A binder for this site must cover oily and aromatic side chains interspersed with charges, on a surface made of both helices and loops. The difficulty is to bury the nonpolar parts while giving the polar groups suitable partners. The target is a bacterial response regulatory domain-containing protein, and the binder is a 94-residue helical miniprotein.

Target sequence: MKDAPRVLIVDDNTWMQRIVAKIVASYGWEPIIARDGYEGVALAVEHLPDAVILDLIMPDLTGMHVLRLLKRLPVTADIPVLILSVATEVELLMDAMKCGAAGFIRKPFTRSTIYEKLYPLLGSLPSTDEQHHGTSDRTPAPSTDTEQQALPAQPPIARYQQMPSARDEEELRRWLDSI

Starting binder: SLVLLAEVIKEHDEEGREPNEEEVVEYYMEEGISEDKARRIIKLAYFIAYVQKYAPDKVKKYAMLALEKIKKMGVSQEFVDEVEREIYREYLLQ

A model of the two together, with the target as the first chain:
Amino acid sequence: MKDAPRVLIVDDNTWMQRIVAKIVASYGWEPIIARDGYEGVALAVEHLPDAVILDLIMPDLTGMHVLRLLKRLPVTADIPVLILSVATEVELLMDAMKCGAAGFIRKPFTRSTIYEKLYPLLGSLPSTDEQHHGTSDRTPAPSTDTEQQALPAQPPIARYQQMPSARDEEELRRWLDSI
Amino acid sequence: SLVLLAEVIKEHDEEGREPNEEEVVEYYMEEGISEDKARRIIKLAYFIAYVQKYAPDKVKKYAMLALEKIKKMGVSQEFVDEVEREIYREYLLQ
């Protein structure tokens, strides 16, 4: 049975987890989220993902510890690990590359940066090039209750500016200028 | 980045939810952006999400105008460059 490539995301920041997972899913890959370094190692061993995206700066068990553990365990040593990094910590990034990281993704990043870094790693998995079928075009099923009472769908910032319609460009300009 | 946050906001809005603003502020502050600037960027993302949903034919124009405001905030050139690339890839190539 053919499964979508799985990407483990190890980051303690809920926002970052959600952004990266959304991007991974948008390309047809399956995201697996680990909320800390301990869960990251456990899920890597349990699921044997096709790639890991790893934040180095985490409390307690740091990303460097996770990277070293994954590279020392035979079952996970060959899984490519991409580092999420801010530009200002060159020494830490260099240490991660020396420990066997497959590359890095600089924060802030875009959807296409994630693709460009992951695709070569997922498409070059060891020697089973007979993967057939491209990604399936999955639309998430709409998850709707039978309730028809919807709250007004206004963004929170609209509360400050009372923006009832987007058709008036002068109102859009005023909103933008106020930011 | 700005465009990715706008997409998340739009998806949360479809579910009747809001992203946790304090977690988003933490993300930007890890990037060296001050709290005040981070909250302004969040407001820009809400603006773009609104334009995407209710006036998608205008999103290219207003995304570029939002980029000009980001350039004036004094955030890093790397952040500005990434936002510009996002806008190009997501709105201008389509």

All structures and binding effects here come from computer models, and none has been checked by experiment. Each candidate is compared with the baseline, the best design so far. Residues belong to the binder unless marked as the target's.

Problem: V24 touches target W15, K61 forms a salt bridge with target E169, and Y62 lies against target L172 and R173 while hydrogen-bonding to the E169 backbone. Does V24Y/K61R/Y62G improve predicted binding?

Solution: No, it worsens it, and the baseline stays. The model cannot place this candidate reliably. Glycine removes an interface ring and may destabilize helix 4, but the edits cannot be judged separately.

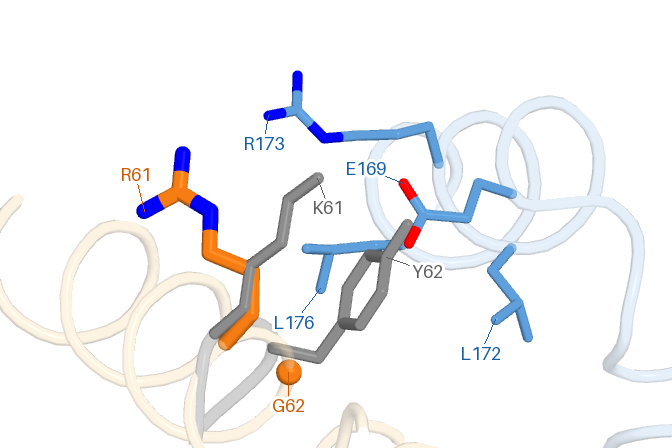
K61R and Y62G overlaid on the earlier pose near target E169, L172 and R173, with old side chains gray, new ones orange and target residues blue. Dashes in these pictures mark polar contacts in a single prediction; the discussion ignores those that don't recur across predictions.

Problem: In helix 1, L5 touches target W15 and H12 hydrogen-bonds to target R18, while loop residue P19 grazes target W15. In your opinion, does L5A/H12A/P19I push predicted affinity up or down?

Solution: Up, and this becomes the baseline. A5 still touches target W15, A12 gives up the hydrogen bond, and I19 reaches target W15 and P156. Better nonpolar cover for the tryptophan may explain the gain, though no edit is tested alone.

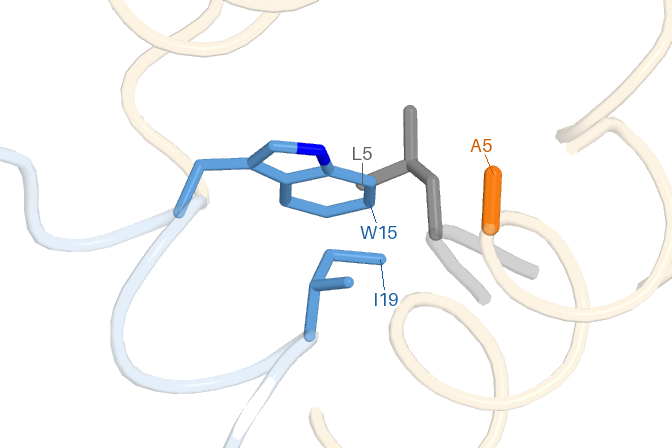
L5A beside target W15 and I19.

Problem: Loop residue R17 rests against target R18, positive charge beside positive charge. Is the R17K variant predicted to bind more strongly than the baseline?

Solution: Yes, and it is carried forward. K17 hardly meets target R18, which gains a salt bridge with E15. Lysine is still positive, so the benefit probably comes from moving that charge aside.

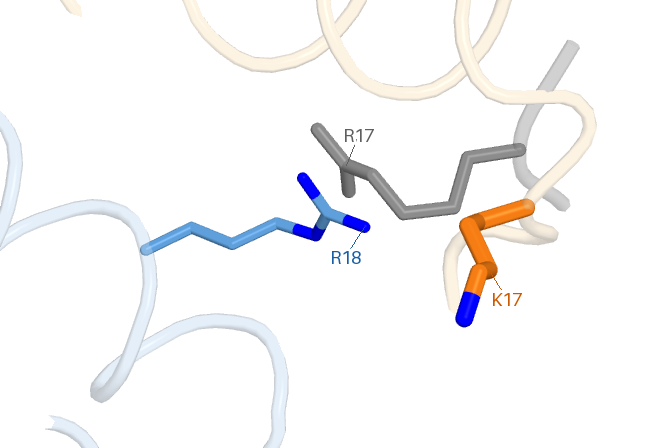
R17K near target R18.

Problem: F47, in helix 3, sits against target L172, W175 and L176. Predicted gain, loss or no change from F47Y?

Solution: Essentially no change, so the baseline stands. Y47 keeps those contacts, reaches target I179 and hydrogen-bonds to the target's L172 backbone. The new bond may only repay the cost of taking a hydroxyl out of water.

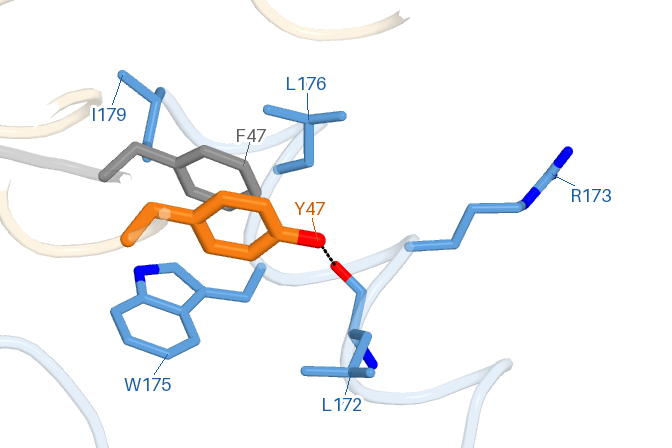
F47Y among target L172, W175, L176 and I179.

Problem: E7 touches target K22, E30 in helix 2 pairs with target K107, and L44 meets target I179. Would you expect E7M/E30V/L44I to loosen the modeled hold?

Solution: Yes, it loosens, and the edits are dropped. M7 and V30 touch the same lysines but cannot offset their charge. I44 adds target L176, which L65 loses. Removing acids near lysines may hurt, although the cause is not isolated.

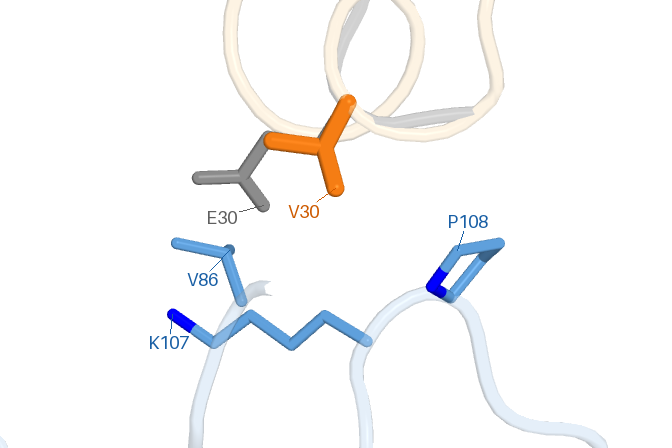
E30V near target V86, K107 and P108, with the old binder overlaid on the new pose.

Problem: I9 touches target W15, E15 pairs with target R18, and E31 rests on target P108. Does I9R/E15D/E31S make a better binder in the model?

Solution: No, a worse one, so it is set aside. The binder sits differently, and none of the new residues keeps a stable contact. Arginine plausibly suits the tryptophan patch poorly, and the shorter side chains may fall short of their partners.

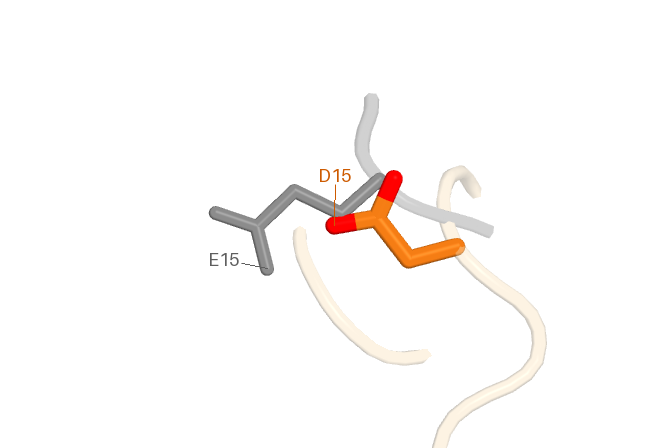
E15D, with the old binder overlaid on the new pose and no target residue near enough to draw.

Problem: E7 lies against target K22, E15 pairs with target R18, and Y27 covers target W15, M16 and I19. Which way would you say E7W/E15Q/Y27F moves predicted affinity?

Solution: Sharply down, and the baseline remains. The binder shifts, taking W7 to target L93 and F104 and F27 to target K98, while L4 leaves target I19, K22 and I23. Losing acids that face a positive helix may help dislodge it.

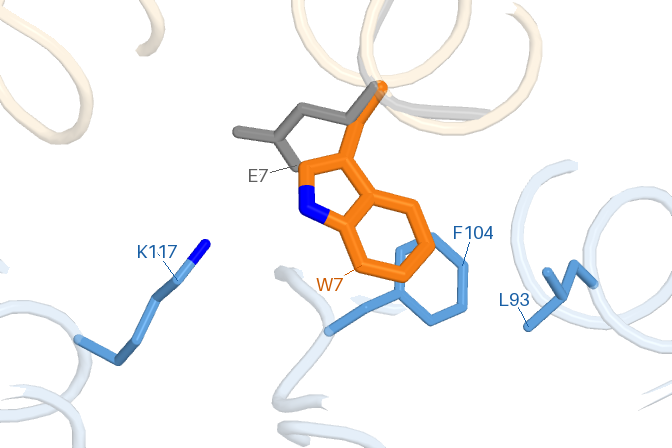
E7W near target L93 and F104, with the old binder overlaid on the new pose.

Problem: V8 nestles among target W15, R18, I19 and K22. E11 pairs with target K22, and K58 touches target M163 and pairs with target E169. Is V8L/E11D/K58L a stronger predicted binder than the baseline?

Solution: No, weaker, and it is not kept. L8 retains valine's neighbors and D11 keeps the salt bridge, but L58 cannot form one. E15 also loses its pairing with target R18, and E23 its hydrogen bond to the target's W15 backbone. These polar losses may account for the decline.

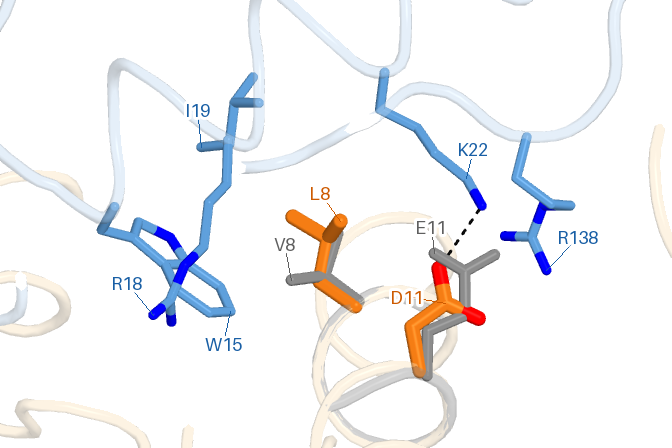
V8L and E11D near target W15, R18, I19 and K22, with the old binder overlaid on the new pose.

Problem: F47 contacts target L172, W175 and L176, and V51 brushes target L172. K69 hydrogen-bonds to the backbone of target L176 and I179. Does the model give a gain, loss or no change for F47I/V51F/K69D?

Solution: A large loss, leaving the baseline in place. The pose moves, I47 trades target L172 for M163, and F51 also meets target M163. D69 loses the hydrogen bonds and lies near target D177. Charge repulsion and disturbed packing could both contribute.

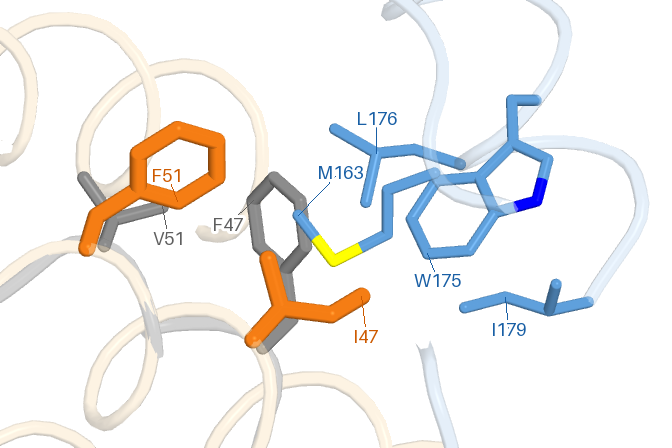
F47I and V51F near target M163, W175 and L176, with the old binder overlaid on the new pose.

Problem: L44, in helix 3, touches the target's last residue, I179. Would you expect L44F to loosen the predicted hold?

Solution: No, the hold is about the same, and leucine stays. F44 adds target L176, but K69 loses its grip on target I179. The changes may cancel.

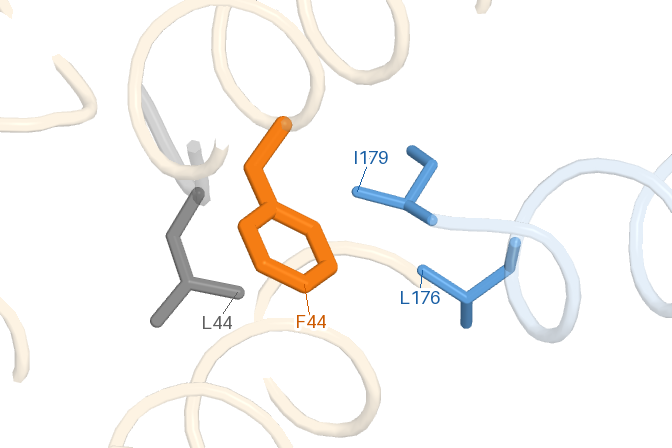
L44F beside target L176 and I179.

Problem: E30 forms a salt bridge with target K107. Does E30I improve computed binding?

Solution: No, it is hardly different, and glutamate stays. I30 rests against target K107 and P108, so nonpolar contact apparently makes up for the lost charge pair.

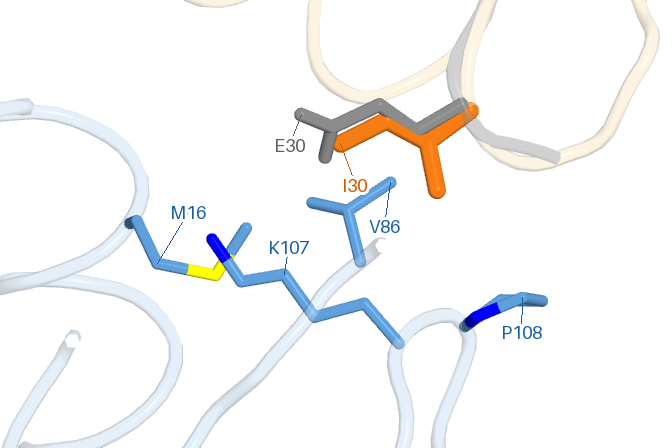
E30I near target K107 and P108, with the old binder overlaid on the new pose.

Problem: E31, in helix 2, lies against P108 in a target loop. Do you think E31W pushes predicted affinity up or down?

Solution: Up, by a wide margin, making this the baseline. W31 touches the same proline, so new partners do not explain the gain. A broad aromatic face probably covers the proline ring better than a charged carboxylate does.

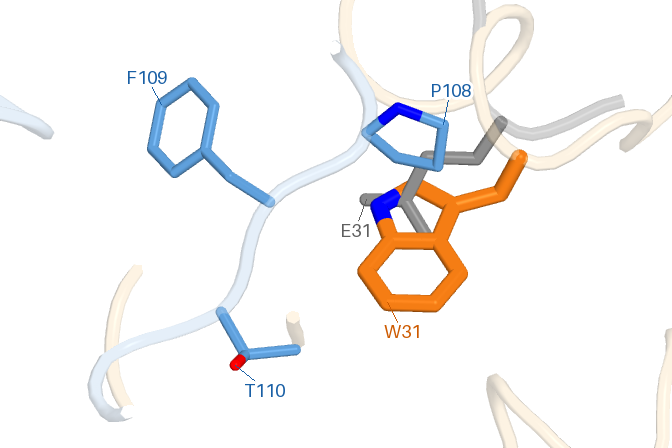
E31W beside target P108, F109 and T110, with the old binder overlaid on the new pose.

Problem: E23, in helix 2, touches target N13 and hydrogen-bonds to the target's T14 side chain and T14 and W15 backbone. Is the E23I variant stronger than the baseline in the model?

Solution: No, far weaker, and it is discarded. I23 finds no lasting partner, the binder shifts, and V8 leaves target W15 and I19. Glutamate likely caps the start of this target helix, accepting hydrogen bonds as isoleucine's side chain cannot.

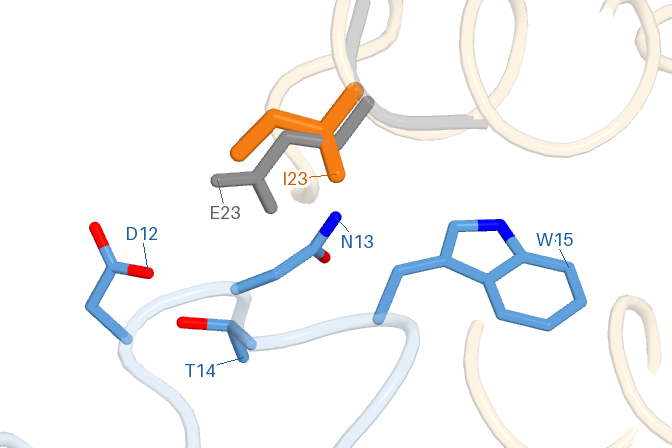
E23I near target N13, T14 and W15.

Problem: E7 touches target K22, and K17 skims target R18 and P156. Y50 contacts target I157, L172 and W175 and hydrogen-bonds to the target's P164 backbone. Predicted gain, loss or no change from E7D/K17W/Y50Q?

Solution: No clear change, so the baseline holds. D7 draws back from target K22, while W17 lies on target T14 and R18. Q50 keeps target I157 and W175 and adds M163, but loses L172 and the hydrogen bond. Gains and losses may offset each other.

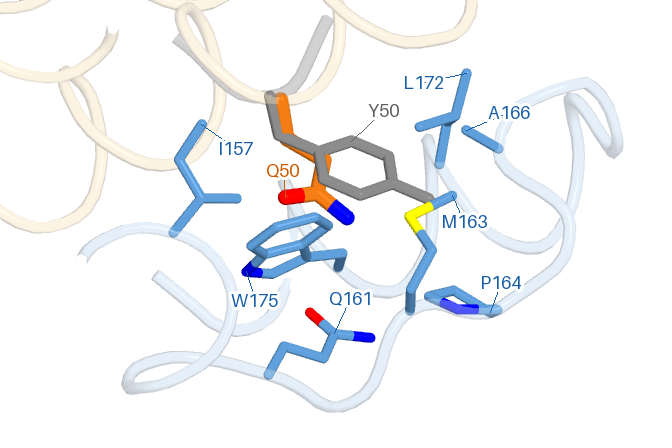
Y50Q among target I157, M163, P164, L172 and W175.

Problem: Loop residue E18 has no consistent target contact. Would you expect E18Y to loosen the computed hold?

Solution: No, it is about unchanged, and the edit is not adopted. Y18 reaches target P152, perhaps too peripheral a contact to matter.

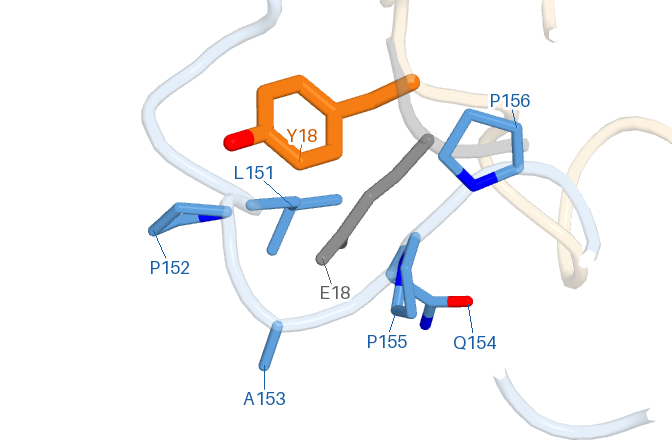
E18Y near target P152 and its neighbors from L151 to P156.

The best design carries L5A/H12A/R17K/P19I/E31W. It is predicted to bind far better than the starting binder, with a confidently modeled interface.

Final binder: SLVLAAEVIKEADEEGKEINEEEVVEYYMEWGISEDKARRIIKLAYFIAYVQKYAPDKVKKYAMLALEKIKKMGVSQEFVDEVEREIYREYLLQ

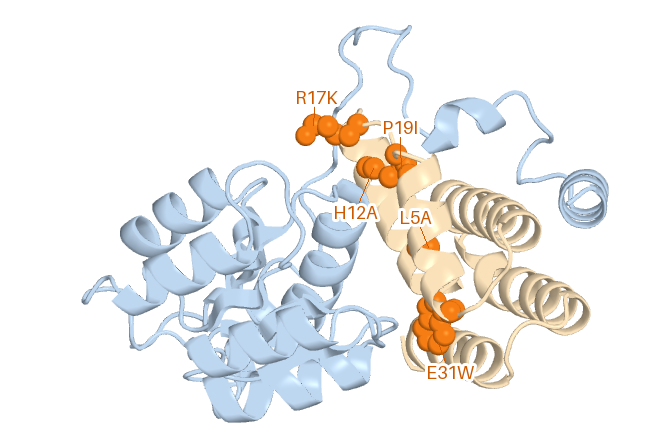
The final complex, with the target pale blue, the binder pale orange and side chains that differ from the start as orange spheres.

The predictions favor tryptophan at binder position 31 against target P108, and glutamate at 23 to hydrogen-bond with target T14 and W15. Single edits support both strongly. They also favor lysine over arginine at 17, with E15 pairing with target R18.

Evidence from combined edits is less certain. It favors nonpolar cover around target W15 and I19 from V8, I9, I19 and Y27, and acids facing target K22. Against the target's L172, W175 and L176 patch, the models accept phenylalanine or tyrosine at 47, supported by Y62, with K58 and K61 near target E169 and K69 at the target's chain end.

The substitutions tried alone at 18, 30 and 44 offer no predicted benefit. The models argue against a hydrophobe at 23 and, more tentatively, against glycine at 62 or an acid at 69 beside target D177.